Designing a minibinder against a bacterial Ig-like domain protein

The target is a bacterial Ig-like domain-containing protein from Pseudonocardiaceae.

Target sequence: MIELVLDKRSITAGEQLAVRLVNRSDVPLMTGLPIREMRWNGQRWVRIERLGVWPAIGILLKPGQSTEAQTWPFGGLPEPGRYRLTKPATYEGHPERRDVDRELVATATFEVTDG

Starting binder: MVLVFRDEEEFRRAFRELSEEGKVIIYGGYSKDGEPVYVIADSVRELIEKLSEVVPDEIVEQLRRYFRV

A model of the two together, with the target as the first chain:
Amino acid sequence: MIELVLDKRSITAGEQLAVRLVNRSDVPLMTGLPIREMRWNGQRWVRIERLGVWPAIGILLKPGQSTEAQTWPFGGLPEPGRYRLTKPATYEGHPERRDVDRELVATATFEVTDG
Amino acid sequence: MVLVFRDEEEFRRAFRELSEEGKVIIYGGYSKDGEPVYVIADSVRELIEKLSEVVPDEIVEQLRRYFRV
């Protein structure tokens, strides 16, 4: 199991949110910088598309380790609303865990309110 | 600690050894001159400091924003 940990579940525009991935599994995992963002539009989750490419960083997490915090928002001043973040990780070094079980994802939600 | 490699085989060997000791952060990409470069560090601060010497500035600025360093 992996968990996406947020330091806050509600912020005002202009505040920042710390995001960390925690390896709560019993195997080593690799993750990077990519975090997918979605915003609730009243009817469905809409993916926030950003231009550019994430730097190719790999972070090895042994059981119980977590990433250093990434700060959200990644760009601009966010609109008020409900947001969802999703971050992937992959298995590292376990040959009995093949393609089907290689990717794990962690998800967390939070709100941005009017200040 | 931070290590820089230009050879993938040396990088993979070092990664295997260092990953047994603790959390390891790696970068793989291209340097300012377009050659492959691999970096291993045990902290984001050390990684970014080394990368500022070898990769385009835009990559370094992105990392500083994401990690507040």

Nothing here was measured, and every structure and outcome is a computed prediction.

The first step swaps the binder's Gly22→Asp and Ile25→Met. Put simply, the pair is predicted to make this binder stick less tightly. Gly22 is a loop residue grazing the target's Leu60, Lys62 and Gln65, while Ile25, on the binder's second strand, rests against target Ile59. The variant cannot be placed reliably. Losing either a flexible glycine or a branched, strand-favoring side chain could be responsible.

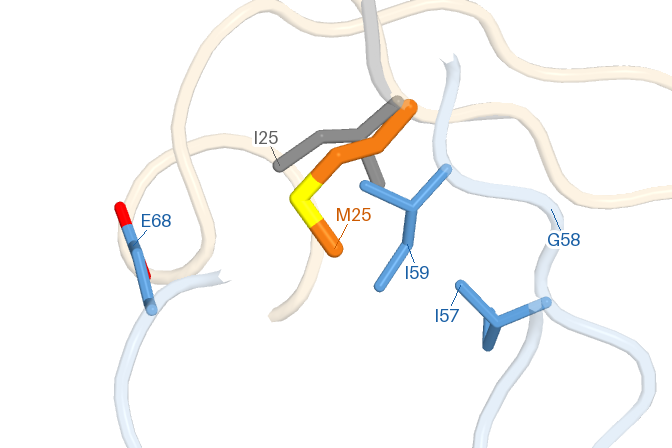
Ile25→Met beside target Ile57, Gly58, Ile59 and Glu68, with the old side chain gray, the new one orange and the target's residues blue. In every panel, a dashed line is a polar contact in that particular model; a bond that most other predictions lack is treated as absent in the text.

Next comes Ile59→Gln in the binder's third helix, and the predicted outcome for engagement of the target is a loss. The isoleucine only brushes target Pro55, yet with glutamine the binding mode becomes uncertain. So faint a contact hardly explains this; the isoleucine may help hold the binder's own fold together.

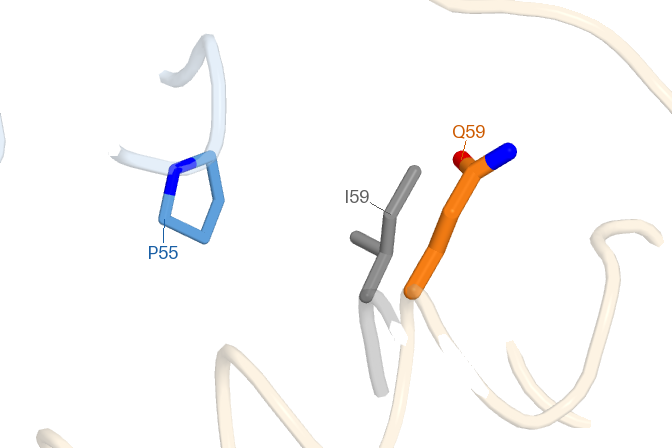
Ile59→Gln near target Pro55.

Binding after the binder swaps Tyr27→Val and Phe67→Asn is predicted to be weaker. Tyr27, on the second strand, lies against target Ile57, and Phe67, on the third helix, spreads across the target's Leu33, Glu68, Ala69 and Gln70. No dependable pose remains. Both swaps remove an aromatic ring and its nonpolar surface, so either could do the damage.

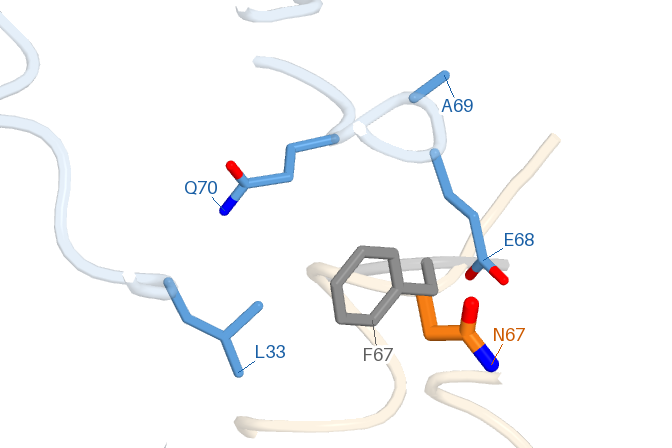
Phe67→Asn with target Leu33, Glu68, Ala69 and Gln70.

The following step combines Phe15→Leu and Tyr27→Ala, which are expected to make the binder hold on far less tightly. Phe15 reaches from the binder's first helix to target Met30, and alanine is probably too short to replace Tyr27 against target Ile57. Again two rings go at once and the model finds no convincing arrangement, so their shares of the loss cannot be separated.

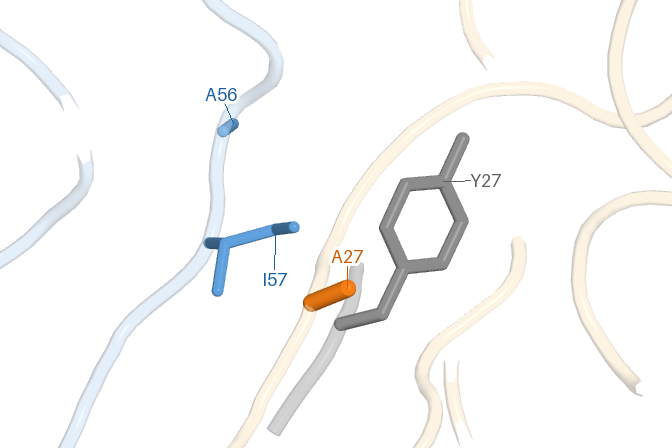
Tyr27→Ala beside target Ala56 and Ile57.

For the binder's Tyr27→Phe alone, the computed outcome is essentially no change. Phenylalanine meets target Ile57 just as tyrosine does, so the hydroxyl appears dispensable. Together with the valine and alanine variants, this suggests that the ring is the useful part. The starting design remains the running best.

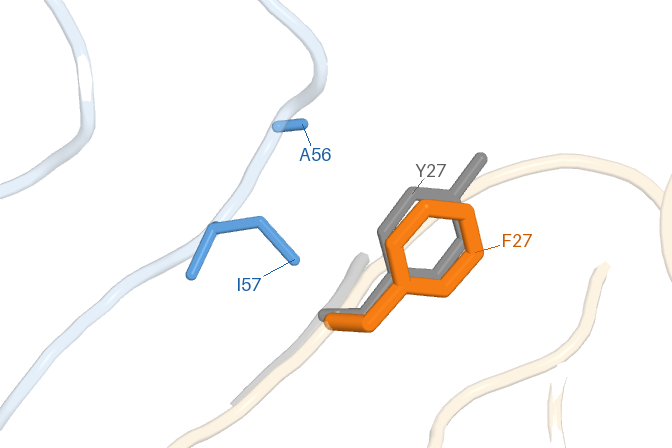
Tyr27→Phe beside target Ala56 and Ile57.

With Gly28→Glu and Arg68→Asn in the binder, predicted binding is much stronger. Position 28, on the second strand, keeps its main-chain hydrogen bond to target Ala56. In the binder's tail, Arg68 hydrogen-bonds to target Gln16 and leans on both it and Thr71, whereas asparagine only skims them. The contacts therefore do not explain the gain. Replacing glycine may steady the strand, but neither swap is tested alone. Both are carried into the new running best.

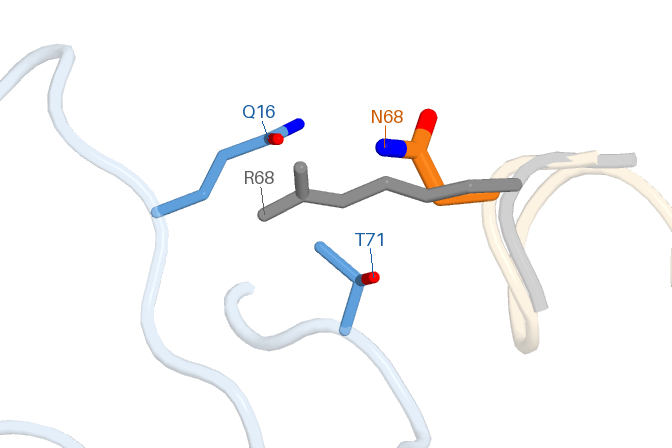
Arg68→Asn near target Gln16 and Thr71.

The next swaps, Lys23→Asn and Ile26→Thr, make the binder stick more tightly in the prediction. In the loop before the second strand, Lys23 lies along the target's Ile59 and Leu61 and hydrogen-bonds with Gln65 and Ser66; asparagine retains only a bond to Gln65. On the strand, Thr26 preserves the main-chain pairing with target Gly58 and trades isoleucine's nonpolar contact for a side-chain hydrogen bond to that glycine's backbone. A small, branched, polar residue plausibly suits an exposed backbone, though the credit belongs to the pair. Both swaps join the running best.

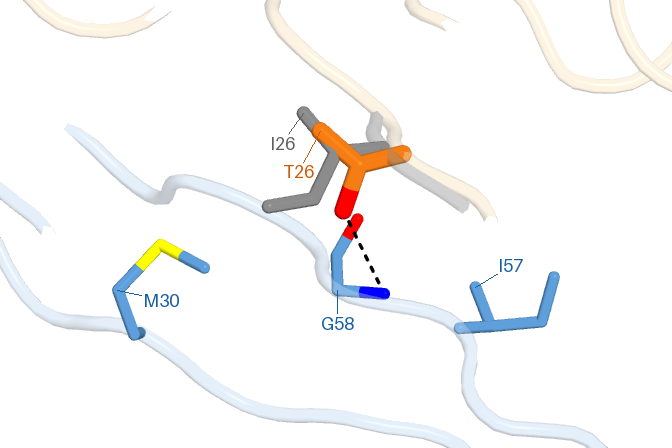
Ile26→Thr with target Met30, Ile57 and Gly58.

The modelled result of the binder swaps Glu20→His and Ile59→Met is a loss of engagement. Glu20, in the first helix, makes a hydrogen bond through its backbone to target Lys62, which histidine only grazes. Ile59 has no lasting target contact in the running best, while methionine reaches target Pro55, as the binder's Tyr66 now does too. Extra contact evidently need not help, perhaps because methionine fits the binder's own fold less well.

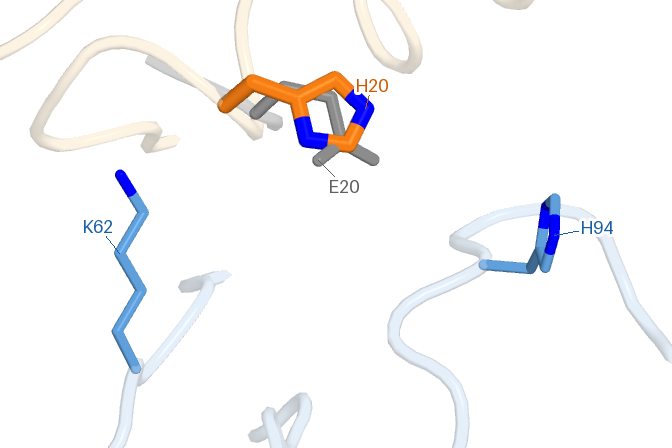
Glu20→His near target Lys62 and His94.

After Val44→Ala and Leu63→Glu, binding is expected to be far weaker. Val44, on the binder's second helix, sits against target Glu68 and hydrogen-bonds to it through the backbone. Leu63, on the third helix, covers the target's Pro55 and Ile57. The variant has no trustworthy pose. Burying a carboxylate against those nonpolar residues is a likely cost, although trimming the valine may contribute.

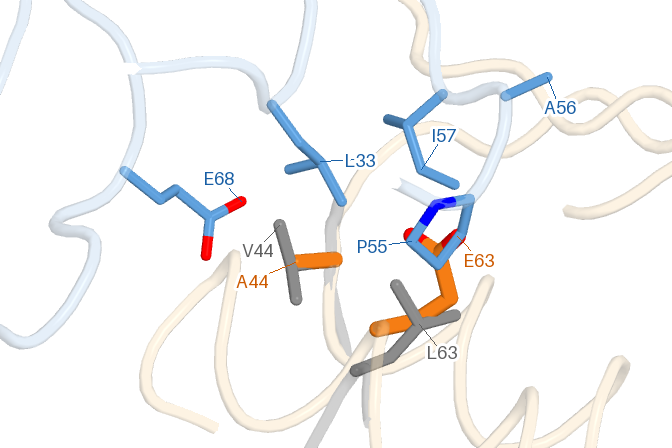
Leu63→Glu and Val44→Ala, laid onto the earlier design's pose, with target Leu33, Pro55, Ala56, Ile57 and Glu68.

Swapping Glu20→Thr and Glu21→Asp in the first helix leaves the binder predicted to stick about as well as before. The backbone bond from position 20 to target Lys62 fades to a passing contact, and position 21 stays marginal to that lysine. Binder Ile25 also loses its contact with target Ile59. This edge of the interface seems forgiving, but the running best stands.

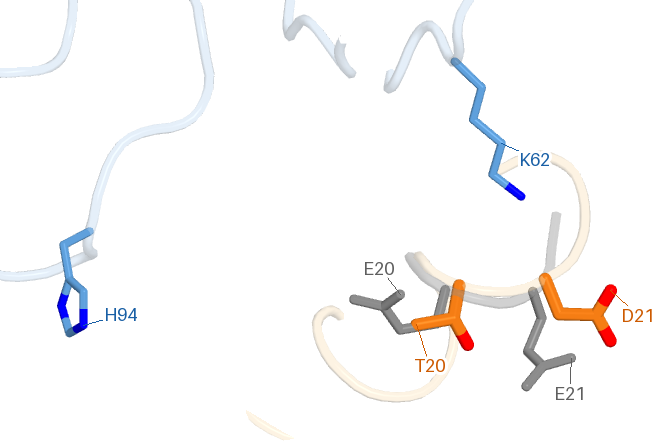
Glu20→Thr and Glu21→Asp near target Lys62 and His94.

For Thr26→Ile with Ile48→Val in the binder, the predicted outcome is a large loss. Isoleucine at 26 still pairs with target Gly58, but nonpolar contact replaces the side-chain hydrogen bond. Position 48, in the second helix, has no persistent target contact with either residue, and binder Ile59 now meets target Pro55. The result reinforces the case for threonine, although a smaller residue at 48 could also loosen the binder's fold.

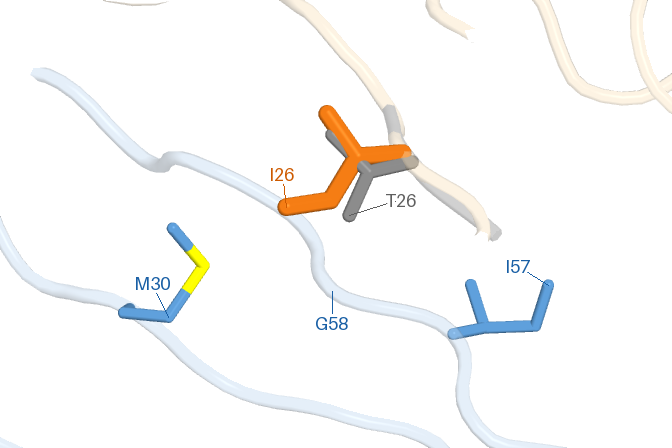
Thr26→Ile with target Met30, Ile57 and Gly58.

Computed binding after the binder's Glu20→Asp is about the same, and the swap is not kept. Aspartate preserves the charge but gives up the backbone bond to target Lys62, remaining only loosely in touch. Since threonine also sheds this bond without evident cost, its loss is unlikely to explain the earlier histidine and methionine result.

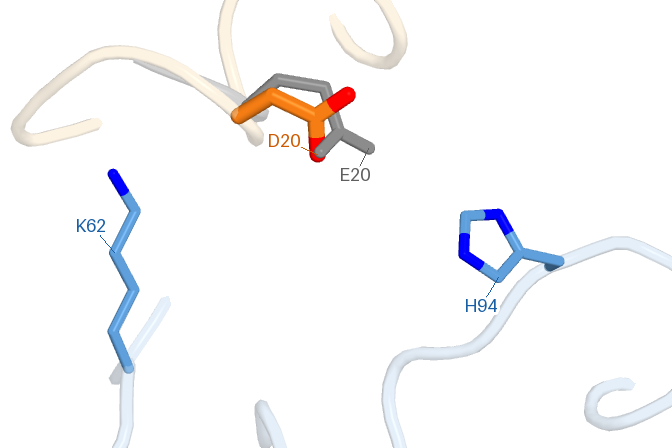
Glu20→Asp near target Lys62 and His94.

The binder swaps Thr26→Glu and Ser43→Asp are predicted to make it stick far less tightly, and its position on the target becomes uncertain. Glutamate is longer than threonine and has no hydroxyl to offer the backbone of target Gly58. Ser43, in a loop, lies just within reach of target Glu68, where an aspartate would bring like charges together. Either change could account for the decline.

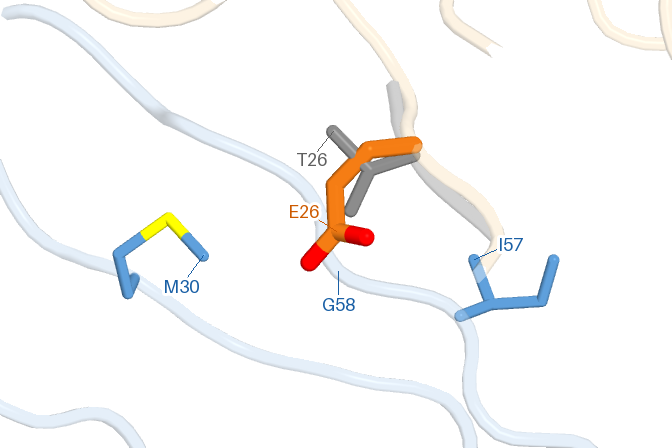
Thr26→Glu with target Met30, Ile57 and Gly58.

The expected outcome of Tyr66→Ile, in the binder's third helix, is improved engagement. Tyrosine lies against the target's Trp54 and Phe74. Isoleucine keeps Trp54 and the main-chain bond to target Thr71, but exchanges Phe74 for Leu33 and Gln70. Nearby, binder Gln62 gains a hydrogen bond to the backbone of target Val53, and binder Phe67 shifts from target Gln70 toward Glu68. The compact side chain seems to let this helix seat better. This single swap earns the credit and enters the running best.

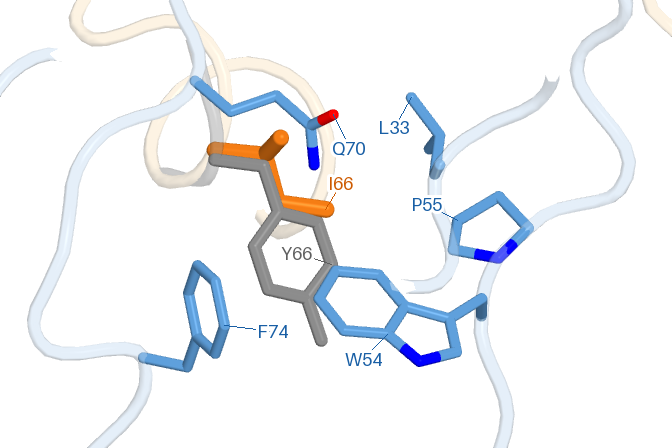
Tyr66→Ile among target Leu33, Trp54, Pro55, Gln70 and Phe74.

With the binder's Glu21→Arg and Gln62→Phe, modelled binding is much the same. Position 21 remains peripheral to target Lys62 despite the charge reversal. Phenylalanine at 62 loses the bond to target Val53, keeps Pro55 and adds Trp54. Binder Ile59 also reaches Pro55, binder Arg65 bonds to the backbone of target Phe74, and Ile66 gains a further backbone-mediated bond with target Thr71. The gains and losses may cancel, and neither swap is carried forward.

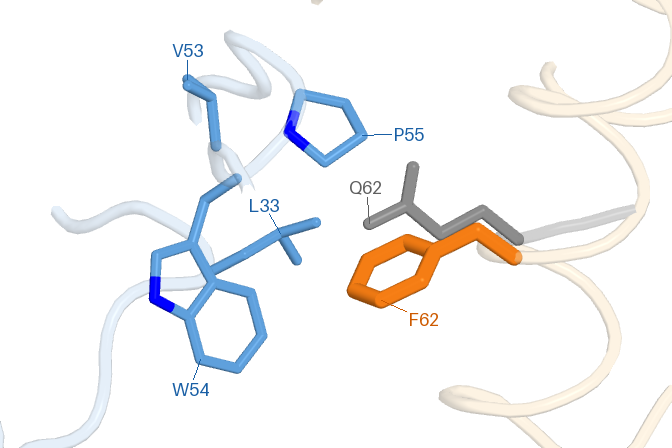
Gln62→Phe with target Leu33, Val53, Trp54 and Pro55.

Put simply, Phe67→Leu is predicted to make the binder stick far less tightly. Leucine still reaches target Leu33 but not Glu68, and binder Val44 loses its backbone bond to that same glutamate. Being hydrophobic is apparently not enough here. The broad ring may be needed to span the patch and keep the neighboring helix in place, which also fits the earlier asparagine variant.

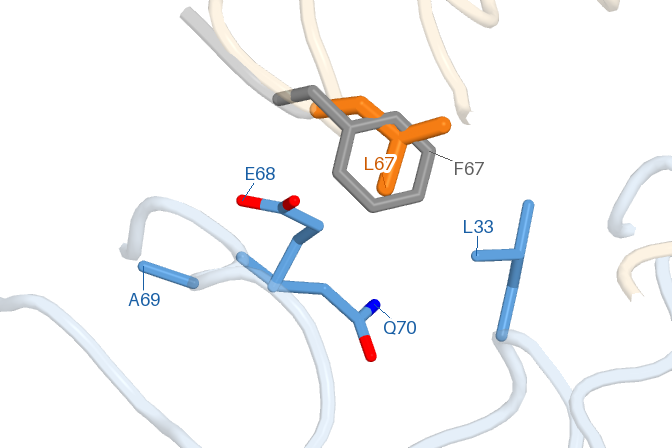
Phe67→Leu with target Leu33, Glu68, Ala69 and Gln70.

The best design overall carries Lys23→Asn, Ile26→Thr, Gly28→Glu, Tyr66→Ile and Arg68→Asn. It is predicted to bind far better than the start, with a confidently modelled interface.

Final binder: MVLVFRDEEEFRRAFRELSEEGNVITYEGYSKDGEPVYVIADSVRELIEKLSEVVPDEIVEQLRRIFNV

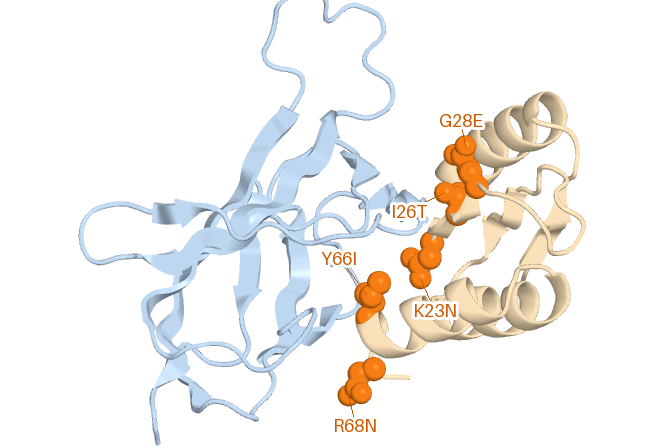
The whole final complex, with the target pale blue, the binder pale orange and the side chains that differ from the start as orange spheres.

For this target, the predictions favor a binder strand whose residues 24, 26 and 28 pair through the backbone with the target's Leu60, Gly58 and Ala56. Along it they prefer threonine at 26 and an aromatic ring at 27 over target Ile57, with Ile25 against target Ile59. Binder Glu28, Asn23 and Asn68 belong to the favored design, though they, like Thr26, are only ever tested in pairs.

Beside the strand, the predictions favor nonpolar side chains from the binder's helices: Phe15 on target Met30, Val44 on Glu68, Leu63 on Pro55 and Ile57, a compact isoleucine at 66 between Leu33 and Trp54, and a full phenylalanine at 67 across Leu33 and Glu68. Binder positions 20, 21 and 62 look more tolerant. The changes to avoid are shrinking the rings at binder positions 27 and 67, replacing the binder's Ile59, and probably placing acidic side chains at its positions 26, 43 or 63.